Mutating a nanobody against a DUF86 domain-containing protein

Target, from a Flavobacteriales bacterium: MSEVRSDRVLIEHILEAIDQVLHYTKGMDLRAFLDNRLVQDGVIRNFMVMGEATKRISSEVRSAYPNVEWKKIAGMRDKLVHDYLGIDKHAVWLTVERVLPDARKRLEEIKDQLD

Starting nanobody: QVQLVESGGGLVQAGDSLRLSCAASGRTSSIYATGWFRQALGKEREFVAVIDDRGRIIYYTDSVKGRFTISRDNAKNTVYLQMNSLKPEDTAVYYCARIDPSIVISFVDEDDYDYWGQGTQVTVSS

In silico complex, binder last:
Amino acid sequence: MSEVRSDRVLIEHILEAIDQVLHYTKGMDLRAFLDNRLVQDGVIRNFMVMGEATKRISSEVRSAYPNVEWKKIAGMRDKLVHDYLGIDKHAVWLTVERVLPDARKRLEEIKDQLD
Amino acid sequence: QVQLVESGGGLVQAGDSLRLSCAASGRTSSIYATGWFRQALGKEREFVAVIDDRGRIIYYTDSVKGRFTISRDNAKNTVYLQMNSLKPEDTAVYYCARIDPSIVISFVDEDDYDYWGQGTQVTVSS
């Protein structure tokens, strides 16, 4: 079905955005991240890409893989656009450090199962 | 499932101190962060303080900086809020809340918190 194929492509875009974030932050710690506006902006841009792609993921995929926090990922795009000053760089770093590596692994597995 | 139980609230005089506790029970895995929020009568619930699971990320809303201290005891799966120099403006129901392993970009946004306690009343009389 074209919807399943579209979901796979959307997951590929999310994975590419995660890989870019992990590349930008390679070798950093929290202090380095907080002191580097360029990296912060690059990470946030990729978070917007992740959120936008996730908003388009079908309800079928979301229901089949409920251990992914689809709603939180999708909501990032709207929050980043409409409440940028409320974005907490410490929370962004926690996500990069503690969440993205495992999220990448889970999303890669989902992508493989869709084909 | 995780249950959060706040304790330590009460009625005190301005200038007094209280320590709130947030104990997590049930089968729990690691958490990323625990936050405190408060809601005064007739107002929206507002962020007070947050501590991450490693104790490296700690910060407070401006109105409590220097007076409140958040801390954690991982062996007891408990987070504390030490509230010193209490003011009548601190009167509120205090809620603890927890972020499970998931994407988070704001600690002040209550929608990013997955579990909430039922709240404990703090009343500070002048």

The site was mostly helical. Target Met76, Leu80, Ala91, Val92, Leu94 and Val99 offered nonpolar surface, alongside the charged Glu69, Lys72, Lys79, Asp83, Asp88 and Arg98. The nanobody reached it mainly through CDR3, with help from CDR1 and CDR2. Numbering runs sequentially along each chain, without an antibody scheme.

Every structure and outcome here came from computer prediction, and none was measured. Each mutant was made from, and compared with, the baseline, meaning the best design so far. Mutations always refer to the nanobody.

1. S106W+D109W caused a large decrease in predicted affinity and was discarded. In CDR3, Ser106 had hydrogen-bonded to the backbone of target Gly86, and Asp109 had formed a salt bridge with target Lys79. The mutant could not be placed reliably, but losing that charge pair while adding two bulky rings was a plausible cause.

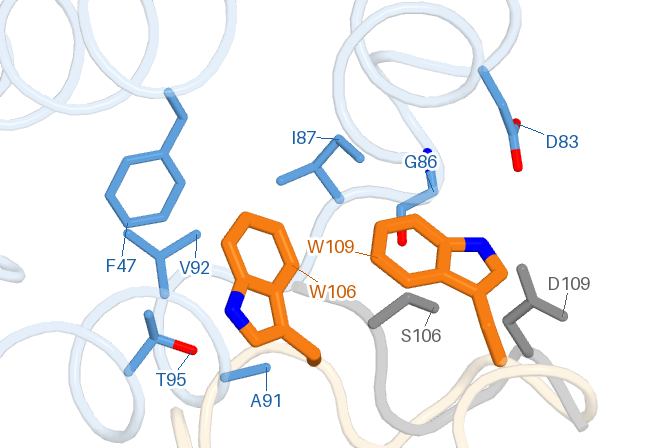
S106W+D109W laid onto the baseline pose near target Asp83, Gly86 and Ile87, with old side chains gray, new ones orange and target residues blue. Dashes in these pictures mark polar contacts in a single prediction; only those that persist from model to model count as bonds in the text.

2. Y32F+F107Y also lowered predicted affinity sharply and was dropped. Tyr32 in CDR1 had hydrogen-bonded to the backbone of target Arg98, while Phe107 in CDR3 had lain against target Asp88, His90, Ala91 and Leu94. One ring lost a hydroxyl and the other gained one, but with no trustworthy pose, neither could be singled out.

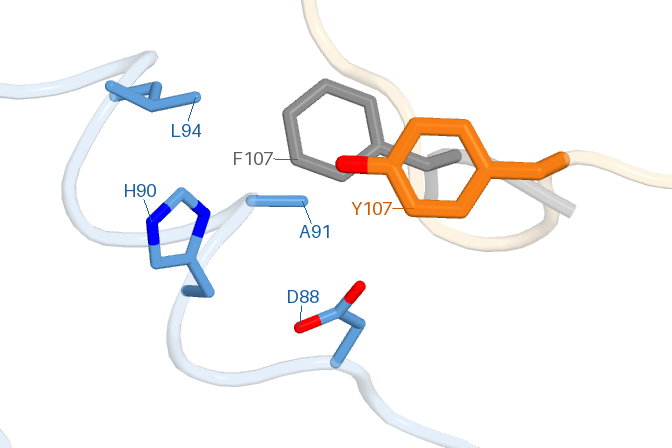
F107Y with target Asp88, His90, Ala91 and Leu94.

3. With I103V+V104G, predicted affinity decreased, so the baseline stayed. These CDR3 residues had covered target Ile73, Met76, Ala91 and Thr95. The mutant's position was uncertain, though smaller side chains would be expected to bury less surface, and glycine may have loosened the loop.

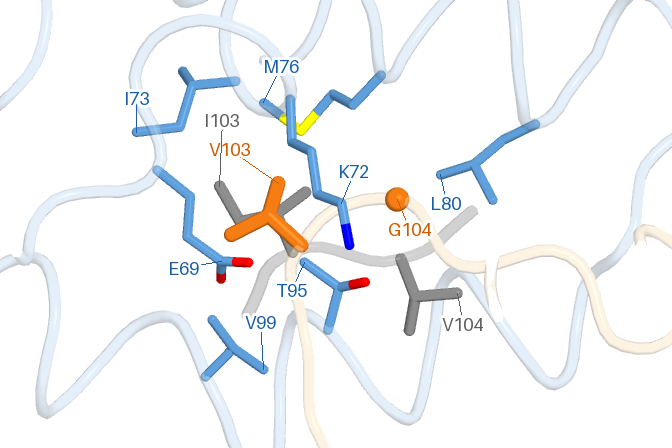
I103V+V104G with target Ile73, Met76 and Thr95.

4. P101F+S106M increased predicted affinity and became the baseline. In CDR3, Pro101 had made no lasting contact, and Phe101 only grazed target Glu69. Met106 traded serine's hydrogen bond for packing against target Lys79, Asp83, Gly86 and Ile87. Its long, flexible side chain seemed the likelier contributor, although it was not tested alone.

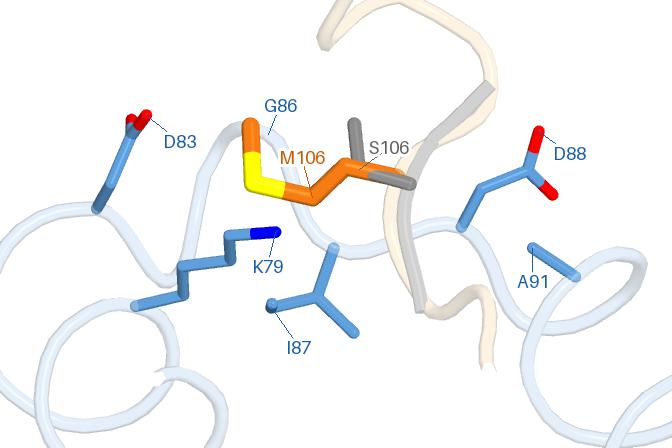
S106M with target Lys79, Asp83, Gly86 and Ile87.

5. Predicted affinity rose again with R56E+D112W, and both mutations were kept. In CDR3, Trp112 preserved a backbone hydrogen bond to target Lys72 and lay against Lys72, Met76 and Lys79; lysine's hydrocarbon stem suits an aromatic ring. Nanobody Asp111 took over the salt bridge to Lys79. These gains perhaps outweighed the change in CDR2, where Glu56 replaced a salt bridge to target Glu97 with a like-charge approach.

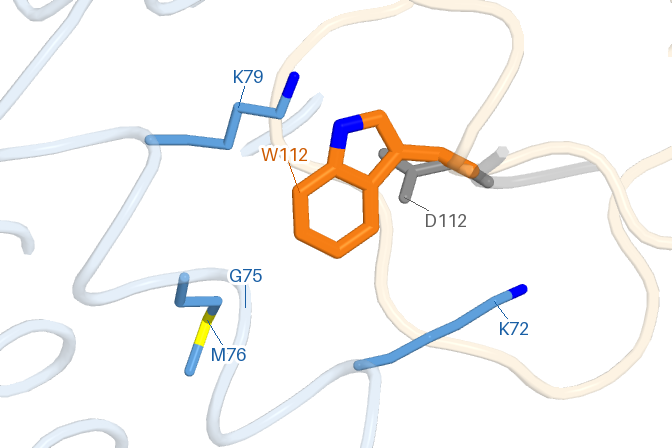
D112W with target Lys72, Gly75, Met76 and Lys79.

6. Y59N+S102H decreased predicted affinity and was set aside. Tyr59 in CDR2 had hydrogen-bonded to target Asp88 and rested on His90, whereas the shorter Asn59 just brushed Asp88. His102 in CDR3 touched target Glu69 and Lys72 but lacked serine's hydrogen bond to Lys72. Nanobody Tyr32 also lost contacts, so the cost may have been spread across several loops.

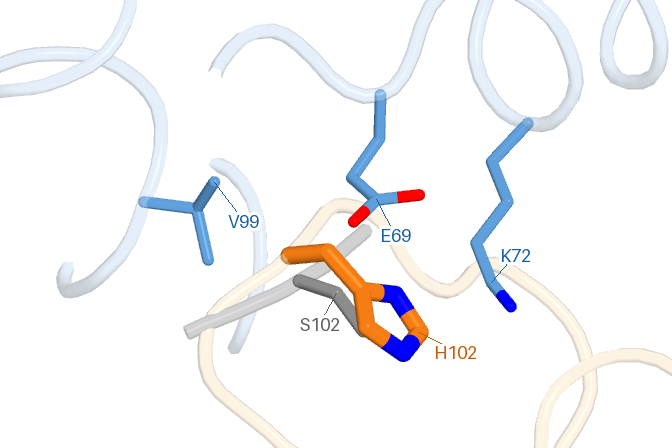
S102H with target Glu69, Lys72 and Val99.

7. For V104L+M106G, predicted affinity fell, and the baseline was retained. Leu104 only skimmed target Ala91, Leu94 and Thr95, without valine's backbone hydrogen bond to Thr95. Gly106, having no side chain, gave up nearly all of methionine's packing. New contacts from nanobody Ile31 and Ile57 apparently did not compensate.

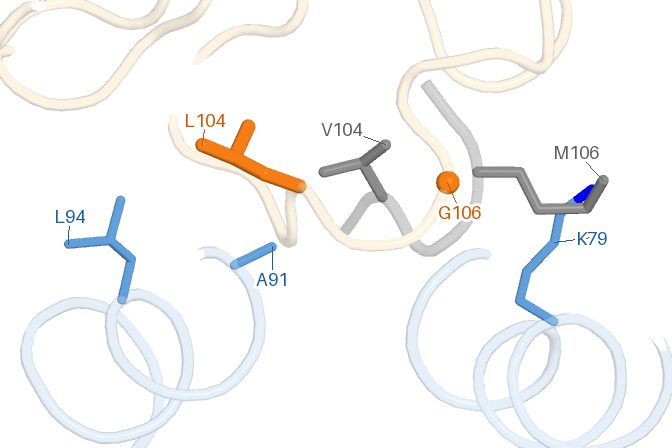
V104L+M106G near target Lys79, Ala91 and Leu94, with the old binder laid onto the new pose.

8. S102F+V104A+M106A left predicted affinity essentially unchanged and was not adopted. The pose shifted: Phe102 left target Lys72 for Leu94, and Ala104 reached target Phe47 and Met76 while keeping the backbone bond to Thr95. Ala106 made only faint contact. The new nonpolar packing may have offset the loss of methionine, showing that a loop can reseat itself after mutation.

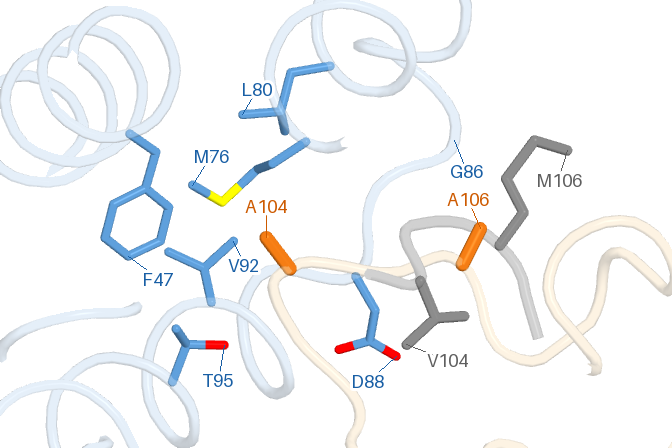
V104A+M106A near target Phe47, Met76 and Thr95, with the old binder laid onto the new pose.

9. S102F+V104P+V108D raised predicted affinity and was carried forward. The pose shifted here too. In CDR3, Asp108 formed a salt bridge with target Lys79, where valine had made no stable contact. Pro104 sat against target Ala91, Leu94 and Thr95, possibly stiffening the loop, while Phe102 scarcely reached target Val99. Nanobody Tyr32 lost its hold on target Arg98, which now paired with nanobody Glu56. The benefit could not be assigned to one mutation.

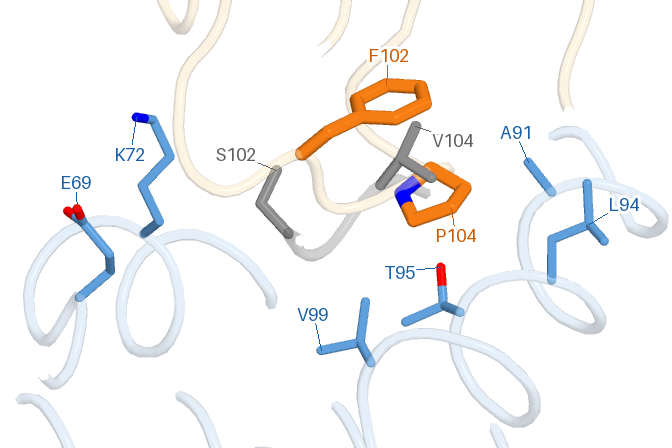
V104P+S102F with target Ala91, Leu94, Thr95 and Val99.

10. A large decrease in predicted affinity followed F101L+F107L, which was rejected. Leu101 touched target Glu69 as phenylalanine had, but Leu107 lost the ring's contacts with target Asp88 and Ala91. Nanobody Tyr59 also lost its bonds to target His90 and Ala91. This suggested that the flat ring at 107 helped seat that edge of the interface.

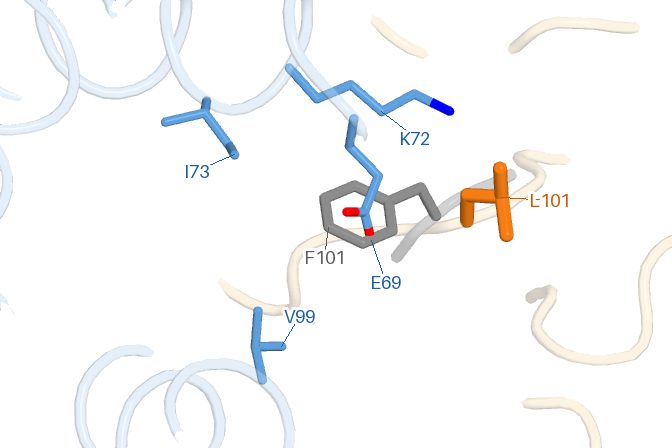
F101L with target Glu69, Lys72, Ile73 and Val99.

11. I99S+M106L reduced predicted affinity greatly and was not kept. At the start of CDR3, Ser99 replaced packing against target Lys72 with a hydrogen bond. Met106 had by now settled against target Lys72, Gly75 and Met76; the branched Leu106 touched Lys72 and Lys79 instead. Nanobody Ile103 and Ile105 changed partners too. Poorer coverage of target Met76 may have contributed, but the contacts did not fully explain so large a drop.

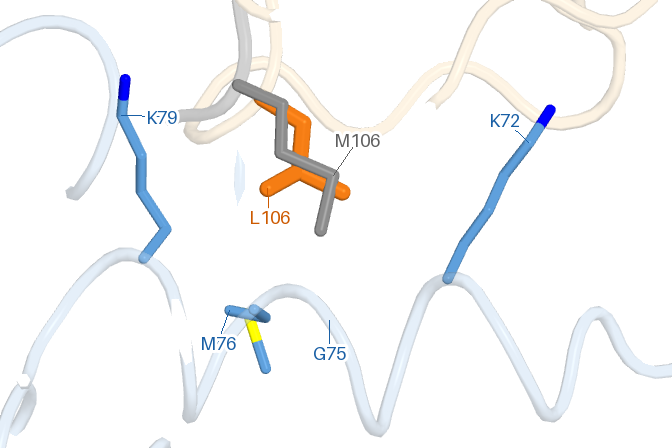
M106L with target Lys72, Gly75, Met76 and Lys79.

12. Predicted affinity decreased with F107H+D108N, leaving the baseline in place. The smaller, more polar His107 made only slight contact with target Asp88 and Ala91. Asn108 reduced the salt bridge with target Lys79 to a hydrogen bond, and nanobody Ile105 lost its backbone bond to target Thr95. Either mutation could have been responsible.

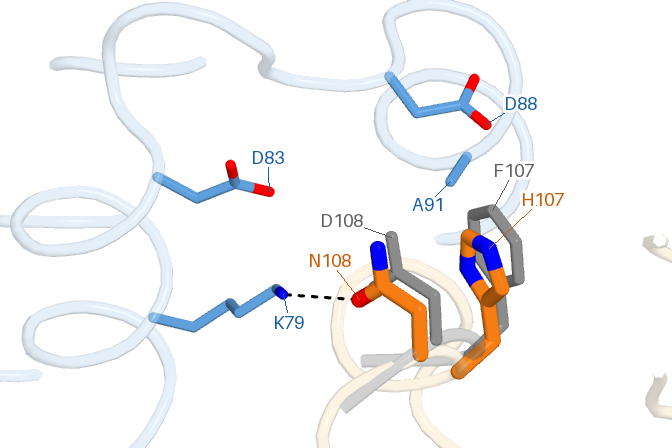
F107H+D108N with target Lys79, Asp88 and Ala91.

13. P104Y+I105M produced a steep fall in predicted affinity and was discarded. Tyr104 reached further than proline, hydrogen-bonding to target Arg98, but nanobody Glu56 lost its salt bridge there. Ile105 had nestled among target Met76, Lys79, Leu80, Ala91 and Val92. Met105 gained target Phe47 but lost Lys79, Val92 and the backbone bond to Thr95. The longer side chains probably disturbed a close fit.

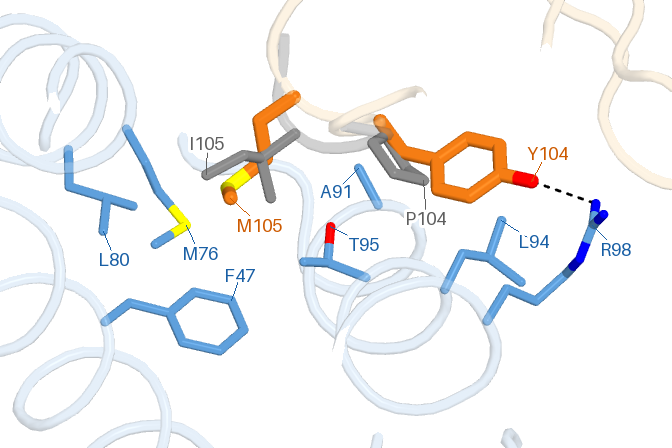
P104Y+I105M with target Met76, Leu80, Ala91 and Arg98.

14. D52N+D109N strongly decreased predicted affinity and was dropped. Asp52 in CDR2 had formed a salt bridge with target Arg98, while Asp109 had lain against target Lys79, near the like-charged Asp83. Neither asparagine held a contact. Despite the similar shapes, losing negative charge beside two basic residues seemed to cost more than any relief from repulsion.

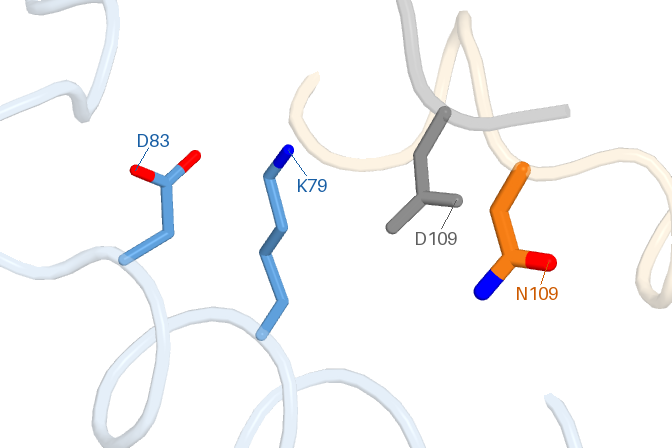
D109N with target Lys79 and Asp83.

15. With Y59Q+I105N+D109Q, predicted affinity dropped far below the baseline, which was retained. Tyr59 had hydrogen-bonded to target His90 and the Ala91 backbone, Ile105 had filled the nonpolar patch, and Asp109 had adjoined target Lys79. No dependable pose emerged. Burying a polar asparagine at 105 would likely be costly, but all three changes could have mattered.

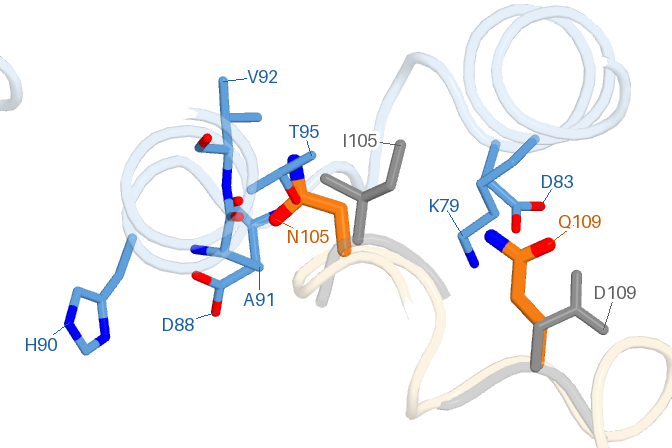
I105N+D109Q laid onto the baseline pose near target Lys79, Asp83, Ala91 and Val92.

The best design was mutant 9, carrying R56E+P101F+S102F+V104P+S106M+V108D+D112W. Its interface was modelled with confidence, and its predicted affinity was far above that of the starting nanobody.

Final nanobody: QVQLVESGGGLVQAGDSLRLSCAASGRTSSIYATGWFRQALGKEREFVAVIDDRGEIIYYTDSVKGRFTISRDNAKNTVYLQMNSLKPEDTAVYYCARIDFFIPIMFDDEDWYDYWGQGTQVTVSS

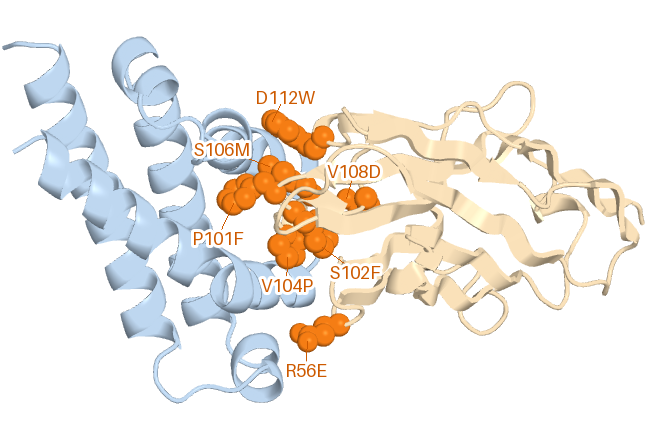
The whole final complex, with the target pale blue, the nanobody pale orange and side chains that differ from the start as orange spheres.

The predictions favored a nonpolar CDR3 core, although every mutation was tested in combination. Nanobody Ile103 and Ile105 covered the patch around target Met76, with a compact proline at 104 against Ala91, Leu94 and Thr95. Flexible Met106 and broad Trp112 lay along target Lys72 and Gly75. At the other edge, aromatic Tyr59 and Phe107 met the stretch from target Asp88 to Ala91.

Around this core, the predictions favored acidic side chains: nanobody Asp52 and Glu56 for target Arg98, Asp108 and Asp109 beside target Lys79, and Asp114 for target Lys72. They argued against neutralizing the aspartates at 52, 108 and 109, replacing Tyr59, Ile105 or Phe107 even with similar residues, and putting glycine or a large side chain at 104.